# Mutating a minibinder against a CopG family protein

The starting design was a 72-residue minibinder aimed at a CopG family ribbon-helix-helix protein from the Terrabacteria group.

Target sequence: MDRKSQAPVSTRYPSDTLKRLDRRARTEGHSRSMLIQRYVAEGIEMDEHPGIVFRSGPAGRRPGLVSGADVWEVVAVHRSFDDIERTADWLDQSASAIEAALRYYEAHRAEIDEWIQRNEEAAEAAERVARAQQAAS

Starting binder: MEYISISEVIEELTPLLKALKSKGPNESVEEAKRKLKRALRWLRRQASREDEKYVPSHPFRIYIPDVVEVLQ

The two are predicted to dock like this:
């Protein structure tokens, strides 16, 4: 397939599963189809990347460590220390957890780089507001 | 890569944590407090080790947006 190839897949679900999907879709403001696609993709990623989970928050759906740090956070800190042990110490994580996040990053660079960029832009915006407030006083 | 002394970072972060502790509890405040407490604990461990005086500033900068937002 040279551009895009998608074949529809029909799957039957127990009725209580569909009810739970619909409830979650309504709560999160998503379609049933979108949640199915998300959960299938995330399930595959978690099987391929032991120790990675997915969490929702105000900024969106993101990968992170079971123990709490987000993958983008690990990558950003690791860029500063360039040392797995120092990164693990900083985040209060095991070295193996840091390695798992870095392996996820290597497979998902664009996604994680976007998270880091959004954080950098938010930090710059906060500094601009502080400067403007000082100049106005 | 910008570097900052351990004592300077502790002096900058300690008042922010105090301000967060004066806020009423909510999920965003507690998350910001947890991040600053972790950073301060780490910095104090570095201060007790031989030959560590300066650290990269960037790992502390990544938490500033969350702290500023909840303190406004």
């Amino acid at each position: 397939m040279d551009r895009k190839s998608q074949a529809p897949v029909s799957t039957r679900y127990p009725s209580d599963t569909l009810k739970r999907l619909d409830r979650r879709a309504r709560t999160e403001g998503h379609s049933r189809s979108m949640l199915i696609q998300r959960y299938v993709a995330e399930g595959i990623e978690m099987d391929e990347h032991p120790g990675i989970v997915f969490r929702s928050g105000p900024a969106g759906r993101r990968p992170g460590l079971v123990s709490g740090a987000d993958v983008w956070e690990v990558v950003a800190v690791h860029r500063s220390f360039d040392d797995i042990e120092r990164t693990a110490d900083w985040l209060d994580q095991s070295a193996s957890a840091i390695e798992a996040a870095l392996r996820y990053y290597e497979a998902h660079r664009a996604e994680i780089d976007e998270w880091i960029q959004r954080n950098e832009e938010a930090a710059e915006a906060a500094e601009r507001v502080a400067r403007a407030q000082q100049a106005a006083s | 890569m910008e570097y900052i002394s351990i004592s300077e970072v502790i002096e900058e972060l300690t008042p922010l944590l105090k301000a967060l502790k004066s806020k009423g509890p909510n999920e965003s405040v507690e998350e910001a407090k947890r991040k600053l407490k972790r950073a301060l604990r780490w910095l104090r461990r570095q201060a007790s080790r031989e030959d560590e005086k300066y650290v990269p500033s960037h790992p502390f900068r990544i938490y500033i947006p969350d702290v500023v937002e909840v303190l406004q």

The binder sat on the target mainly through two helices. Its second helix put Arg38 against the target's Glu73, and Trp42 against Phe81, Asp89 and Trp90. Its third helix ran from the target's Ser80 and Trp90 across to Ala122, Ala123 and Ala126.

All structures and effects here came from a prediction model, so real binding may differ. Mutations always refer to the binder, and each mutant was compared with the parent, meaning the best design up to that point.

## 1. W42Y+P59L+Y63S

Following W42Y+P59L+Y63S, the target was predicted to be bound less well than by the parent. The binder shifted, and Tyr42 met the target's Leu91 instead of Phe81, Asp89 and Trp90. Leu59 added a contact with the target's Val77, and Ser63 kept hydrogen bonding to Glu73. The shift may have been costly, but no single mutation could be blamed.

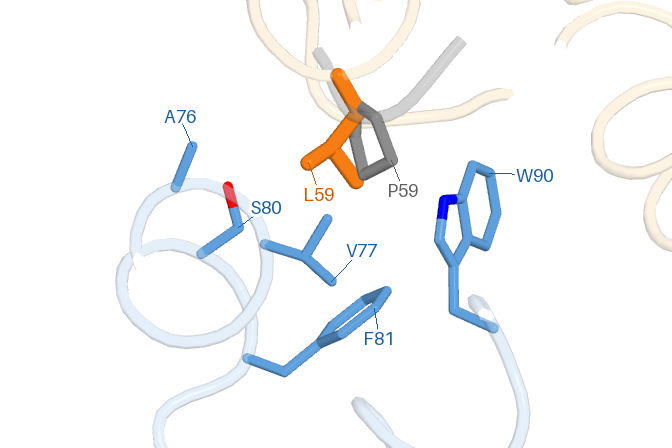
P59L near the target's Val77, Ser80, Phe81 and Trp90, with the old side chain gray, the new one orange and target residues blue. These views use one predicted model apiece and draw its polar contacts as dashes; the text counts only contacts that most of the models share.

## 2. D66I

When the binder underwent D66I, its complex was expected to form more readily. Asp66, in the third helix, had made no lasting contact, whereas Ile66 rested on the target's Trp72. A hydrocarbon side chain probably suited that indole better than a carboxylate. The binder also gained salt bridges from Glu31 and Lys35 to the target's Arg62 and Glu73, respectively. This mutant became the parent.

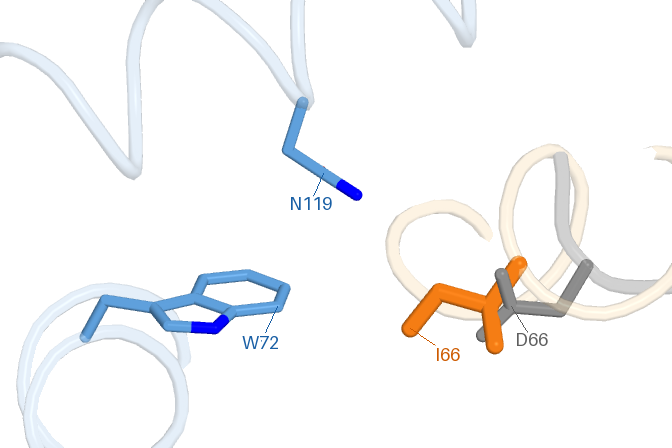
D66I with the target's Trp72 and Asn119.

## 3. E52R+P59L+I62T

With E52R+P59L+I62T in place, predicted binding fell sharply. Arg52, in a loop, found no stable partner. Leu59 lost the proline's contacts with the target's Val77 and Ser80, while Thr62 lost a backbone hydrogen bond to the target's Asn119. Binder residues Trp42 and Pro56 also came off Phe81, suggesting a looser hydrophobic patch.

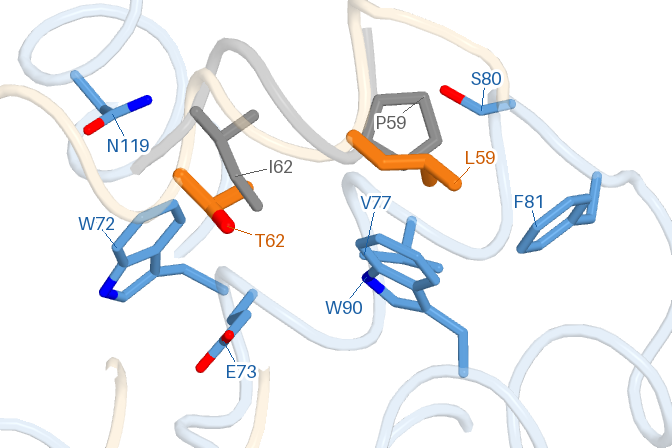
I62T and P59L with the target's Trp72, Phe81, Trp90 and Asn119.

## 4. P56W

After P56W, the modelled hold on the target was much weaker. This strand position still lay against the target's Phe81, and the only contact lost was between the binder's Met1 and the target's Ser80. That hardly explained so large a drop, though proline's compact, rigid ring may have mattered.

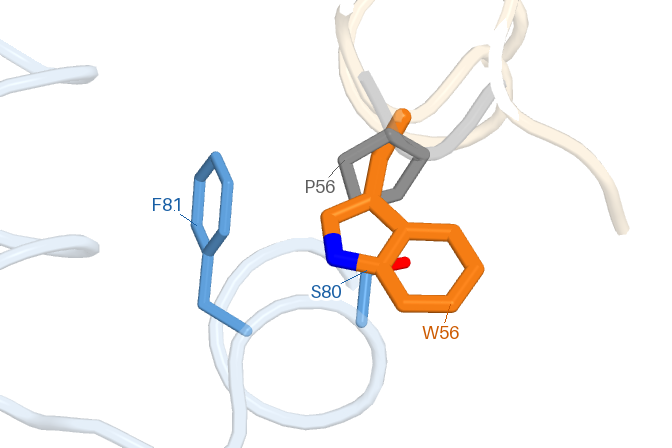
P56W beside the target's Ser80 and Phe81.

## 5. W42Y+H58S

The W42Y+H58S complex was predicted to form less readily. Tyr42 stayed on the target's Asp89 and Trp90 but lost tryptophan's hydrogen bond to Asp89 and its reach to Phe81. Ser58 only grazed the target's Ser80, where histidine had hydrogen bonded while also touching Ala76. Either loss could have contributed.

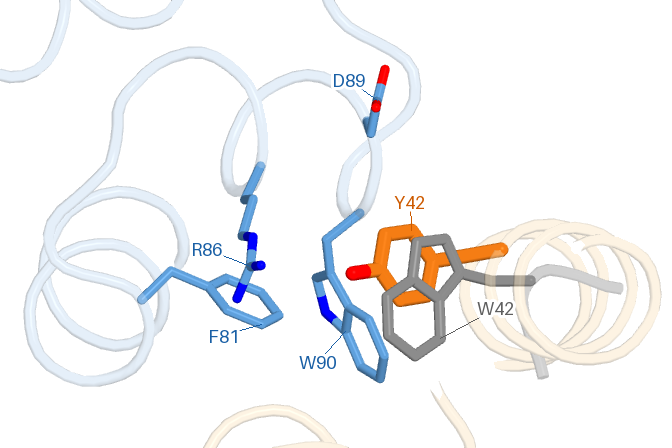
W42Y with the target's Phe81, Asp89 and Trp90.

## 6. P65V

With P65V, computed binding dropped steeply. Valine touched the target's Ala122 and Ala123 just as proline had, so the contacts offered no explanation. Perhaps a branched side chain fitted poorly where the two helices met.

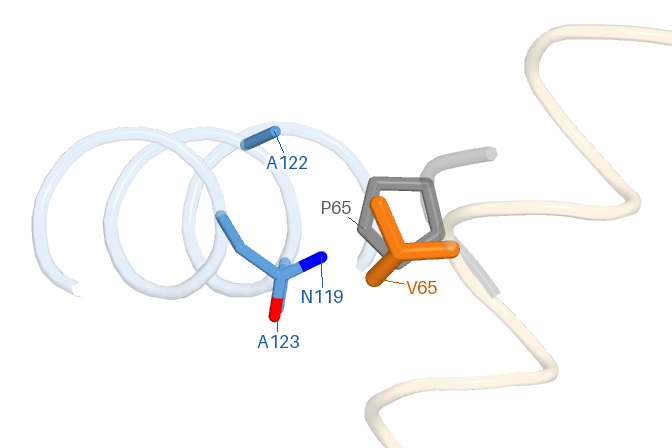
P65V facing the target's Asn119, Ala122 and Ala123.

## 7. A39V+F60E+P65A

Following A39V+F60E+P65A, the target was expected to be bound far less well, and the model could not place the binder reliably. In the parent, Ala39 and Phe60 both leaned on the target's Trp90. Extra bulk or a charge there could have been disruptive, as could changing the binder's Pro65.

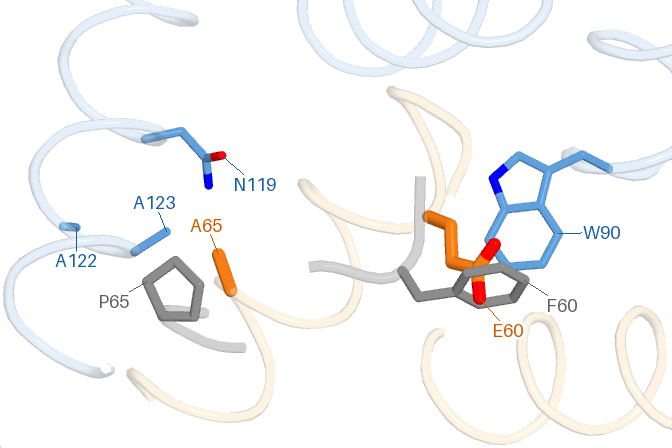
P65A and F60E overlaid on the parent's pose, near the target's Trp90, Ala122 and Ala123.

## 8. R38N

When the binder carried R38N, its complex was predicted to form less readily. Asn38 kept a hydrogen bond to the backbone of the target's Trp90, but lost the salt bridge to Glu73 and the packing on Leu91. Arginine's length and charge apparently let it serve all three at once.

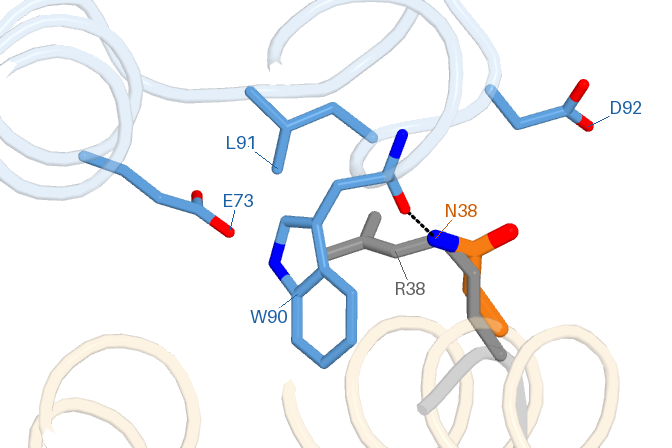
R38N among the target's Glu73, Trp90, Leu91 and Asp92.

## 9. R38K+F60M+I62R

With R38K+F60M+I62R in place, predicted binding fell a long way, and no dependable binding geometry emerged. Lys38 preserved the charge and Met60 stayed nonpolar, while Arg62 put a charge where isoleucine had met the target's Trp72. That last change looked the harshest, but it was not tested alone.

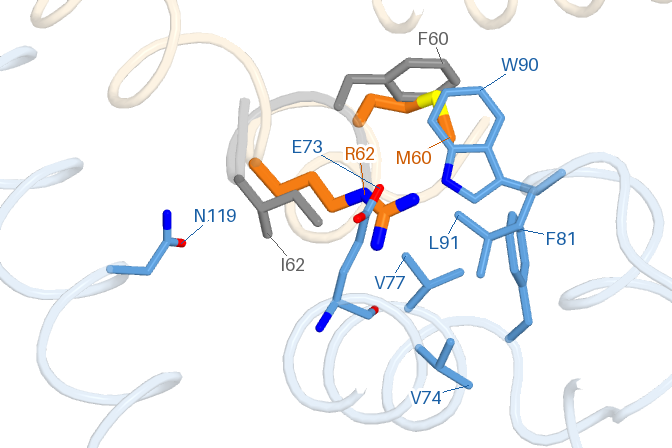
I62R and F60M superimposed on the parent's pose, with the target's Glu73, Val77, Trp90 and Asn119.

## 10. R38Y

Following R38Y, the target was bound much more weakly in the model. Tyr38 lay against the target's Asp92 and kept none of arginine's interactions with Glu73, Trp90 or Leu91. Unlike asparagine, it even lost the backbone hydrogen bond, which may explain the larger penalty.

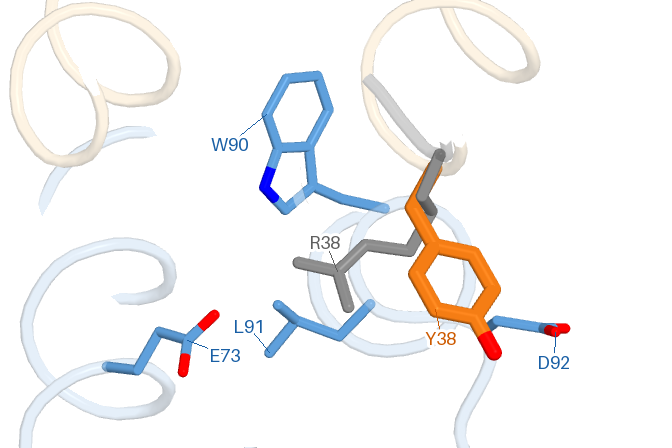
R38Y with the target's Glu73, Trp90, Leu91 and Asp92.

## 11. P56I

The P56I complex was expected to form less readily. Ile56 left the target's Phe81 and merely brushed Ser80. As with tryptophan here, the binder's Met1 came away from Ser80, hinting that proline helped shape this edge of the binder.

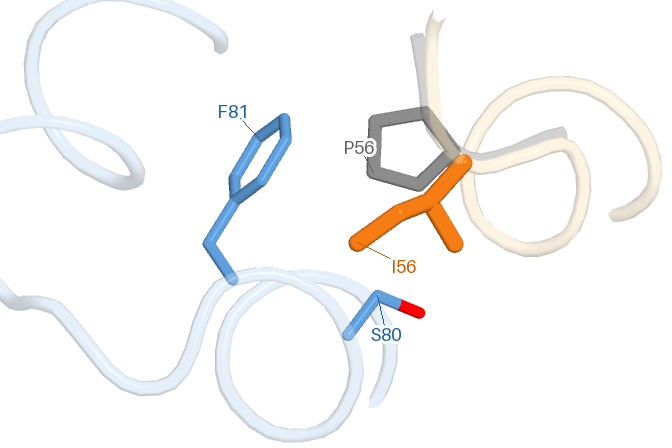
P56I next to the target's Ser80 and Phe81.

## 12. H58S+P65G+V68Y

With H58S+P65G+V68Y in place, predicted binding rose. Val68 had been out of steady contact since D66I, but Tyr68 spread across the target's Ala122, Ala125 and Ala126, a flat surface suited to an aromatic ring. Ser58 and Gly65 made only faint contact, while the binder's Glu69 reached the target's Arg118. Tyrosine was a plausible contributor, though not isolated. All three mutations were carried forward.

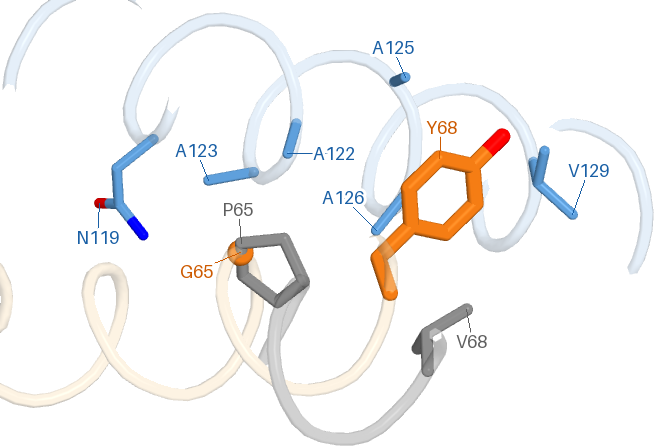
P65G and V68Y along the target's Ala122, Ala123, Ala125 and Ala126.

## 13. V55I+Y63M

Following V55I+Y63M, the target was predicted to be bound far better. Neither new side chain touched it consistently, and Met63 gave up tyrosine's hydrogen bond and packing with the target's Trp90. Around that tryptophan, the binder's Leu43 moved in, Phe60 dropped away and Arg38 gained a hydrogen bond to its backbone. The benefit may therefore have come indirectly, through repacking. This mutant became the parent.

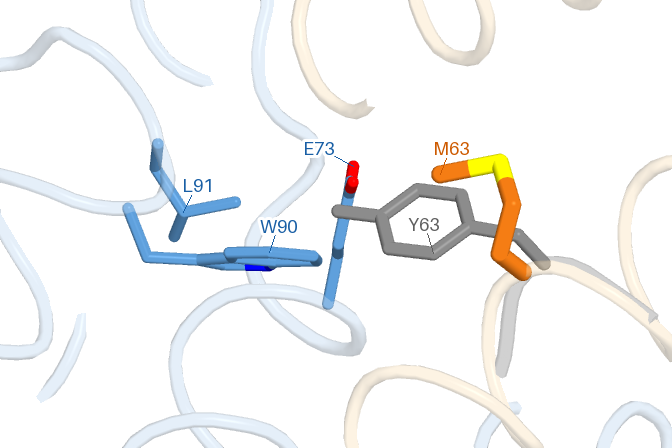
Y63M near the target's Glu73, Trp90 and Leu91.

## 14. A39Q+Y68N

With A39Q+Y68N, the complex was expected to form about as readily as before. Gln39 added hydrogen bonds to the target's Trp90. Asn68 covered less of the alanine surface but hydrogen bonded to the backbone of Ala122, and the binder's Arg45 lost its salt bridge to Asp89. Gains and losses may have cancelled, and the parent was kept.

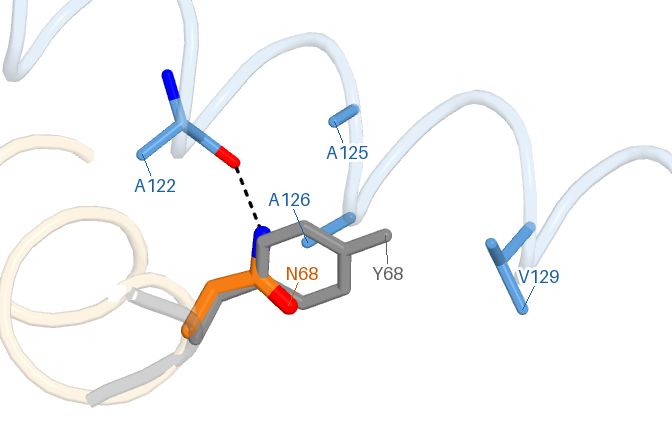
Y68N over the target's Ala122, Ala125 and Ala126.

## 15. R38D

With R38D in place, computed binding fell heavily. Asp38 lost all of arginine's favorable contacts and put a negative charge near the target's Asp92, probably causing repulsion. The salt bridge from the binder's Arg45 to Asp89 disappeared too.

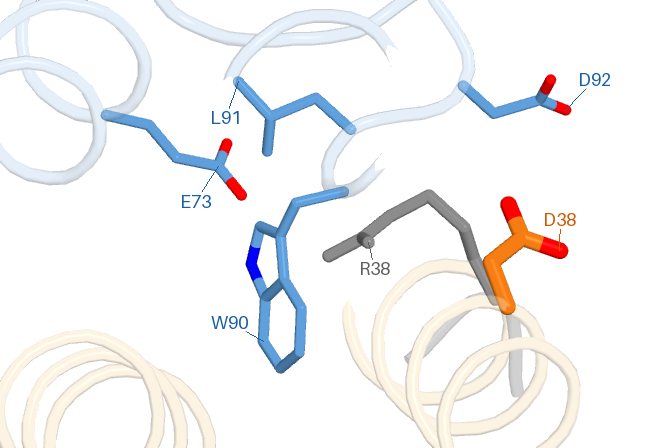
R38D amid the target's Glu73, Trp90, Leu91 and Asp92.

## 16. K35Y+I62E

After K35Y+I62E, the target was predicted to be held far more weakly, with no trustworthy placement of the binder. In the parent, Lys35 bridged the target's Asp70 and Glu73, while Ile62 nestled against Trp72, Ala76 and Val77. Removing the positive charge or adding an acid to that nonpolar patch could each have been responsible.

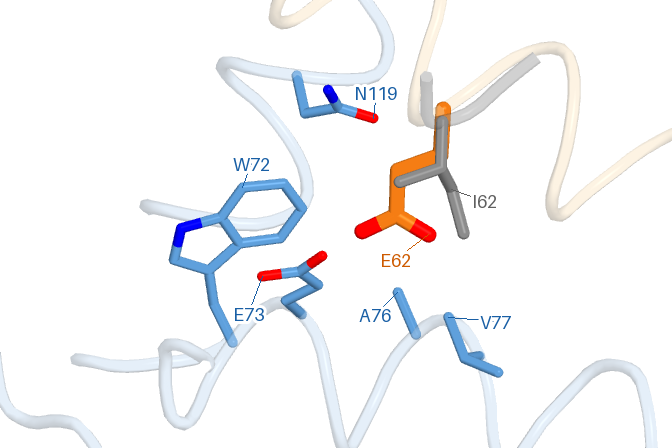
I62E mapped onto the parent's pose, with the target's Trp72, Glu73, Ala76 and Val77.

## 17. Y68P

When the binder underwent Y68P, its complex was expected to form much less readily. Pro68 kept the target's Ala126 but lost Ala122 and Ala125, and the neighboring Glu69 let go of the target's Arg118. Since asparagine had been tolerated alongside A39Q, proline probably did more than shrink the contact, perhaps distorting the helix.

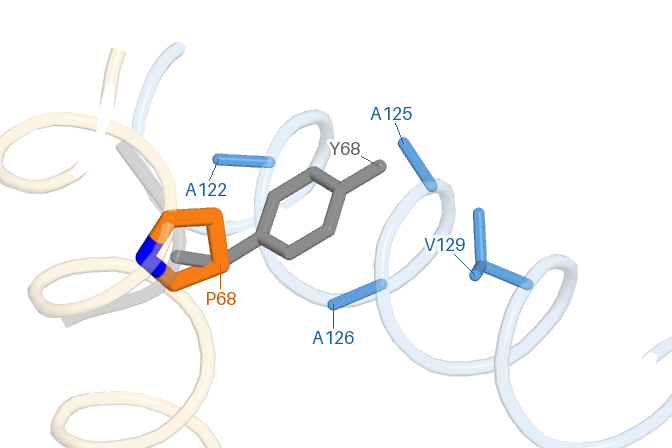
Y68P opposite the target's Ala122, Ala125 and Ala126.

## 18. W42M+Q46H

With W42M+Q46H in place, predicted binding fell. Met42 touched the target's Trp90 and Asp92 but left Asp89, where His46 now supplied a hydrogen bond and packing. The binder's Arg38 also lost its hydrogen bond to the Trp90 backbone. The new contacts evidently did not make up for the losses, and the parent stayed.

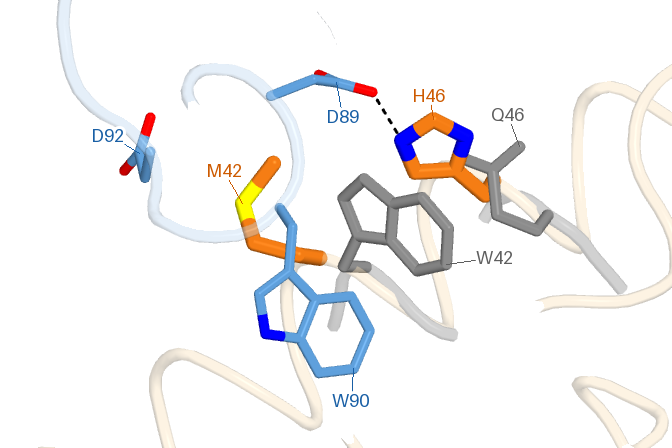
W42M and Q46H with the target's Asp89, Trp90 and Asp92.

## What this target wants

The best design was mutant 13, carrying V55I+H58S+Y63M+P65G+D66I+V68Y. It was predicted to bind far better than the start, with a confidently modelled interface.

Final binder: MEYISISEVIEELTPLLKALKSKGPNESVEEAKRKLKRALRWLRRQASREDEKYIPSSPFRIMIGIVYEVLQ

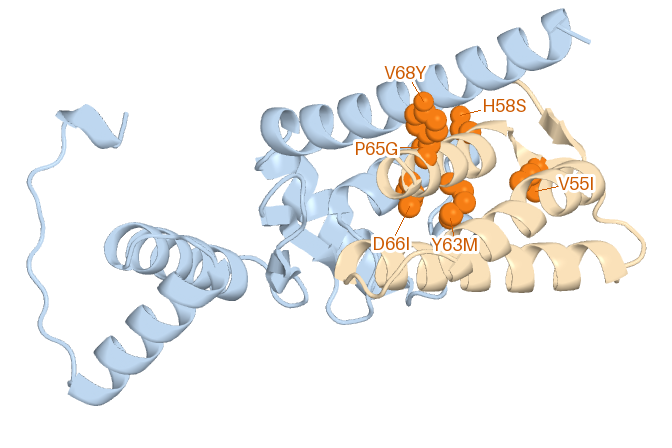
The whole final complex, with the target pale blue, the binder pale orange and side chains changed from the start as orange spheres.

The predictions favored positive charge on the binder's second helix, facing the target's Asp70, Glu73 and Asp89. Arg38 had the clearest support, flanked by Lys35 and Arg45. Around the target's Phe81 and Trp90, they favored close nonpolar packing from Trp42, Leu43, Pro56 and Pro59, although only Pro56 was tested alone.

On the third helix, they favored isoleucine at 66 against the target's Trp72. Evidence from combined mutations also pointed to isoleucine at 62, room-saving glycine at 65 and tyrosine at 68 over the target's alanines. Ile55 and Met63 were favored as a pair, despite making no steady target contact.

The predictions argued against neutral or acidic residues at binder position 38, replacing Pro56, valine at 65 and proline at 68. Less directly, they also disfavored replacing Trp42 or putting polar or charged side chains at 62.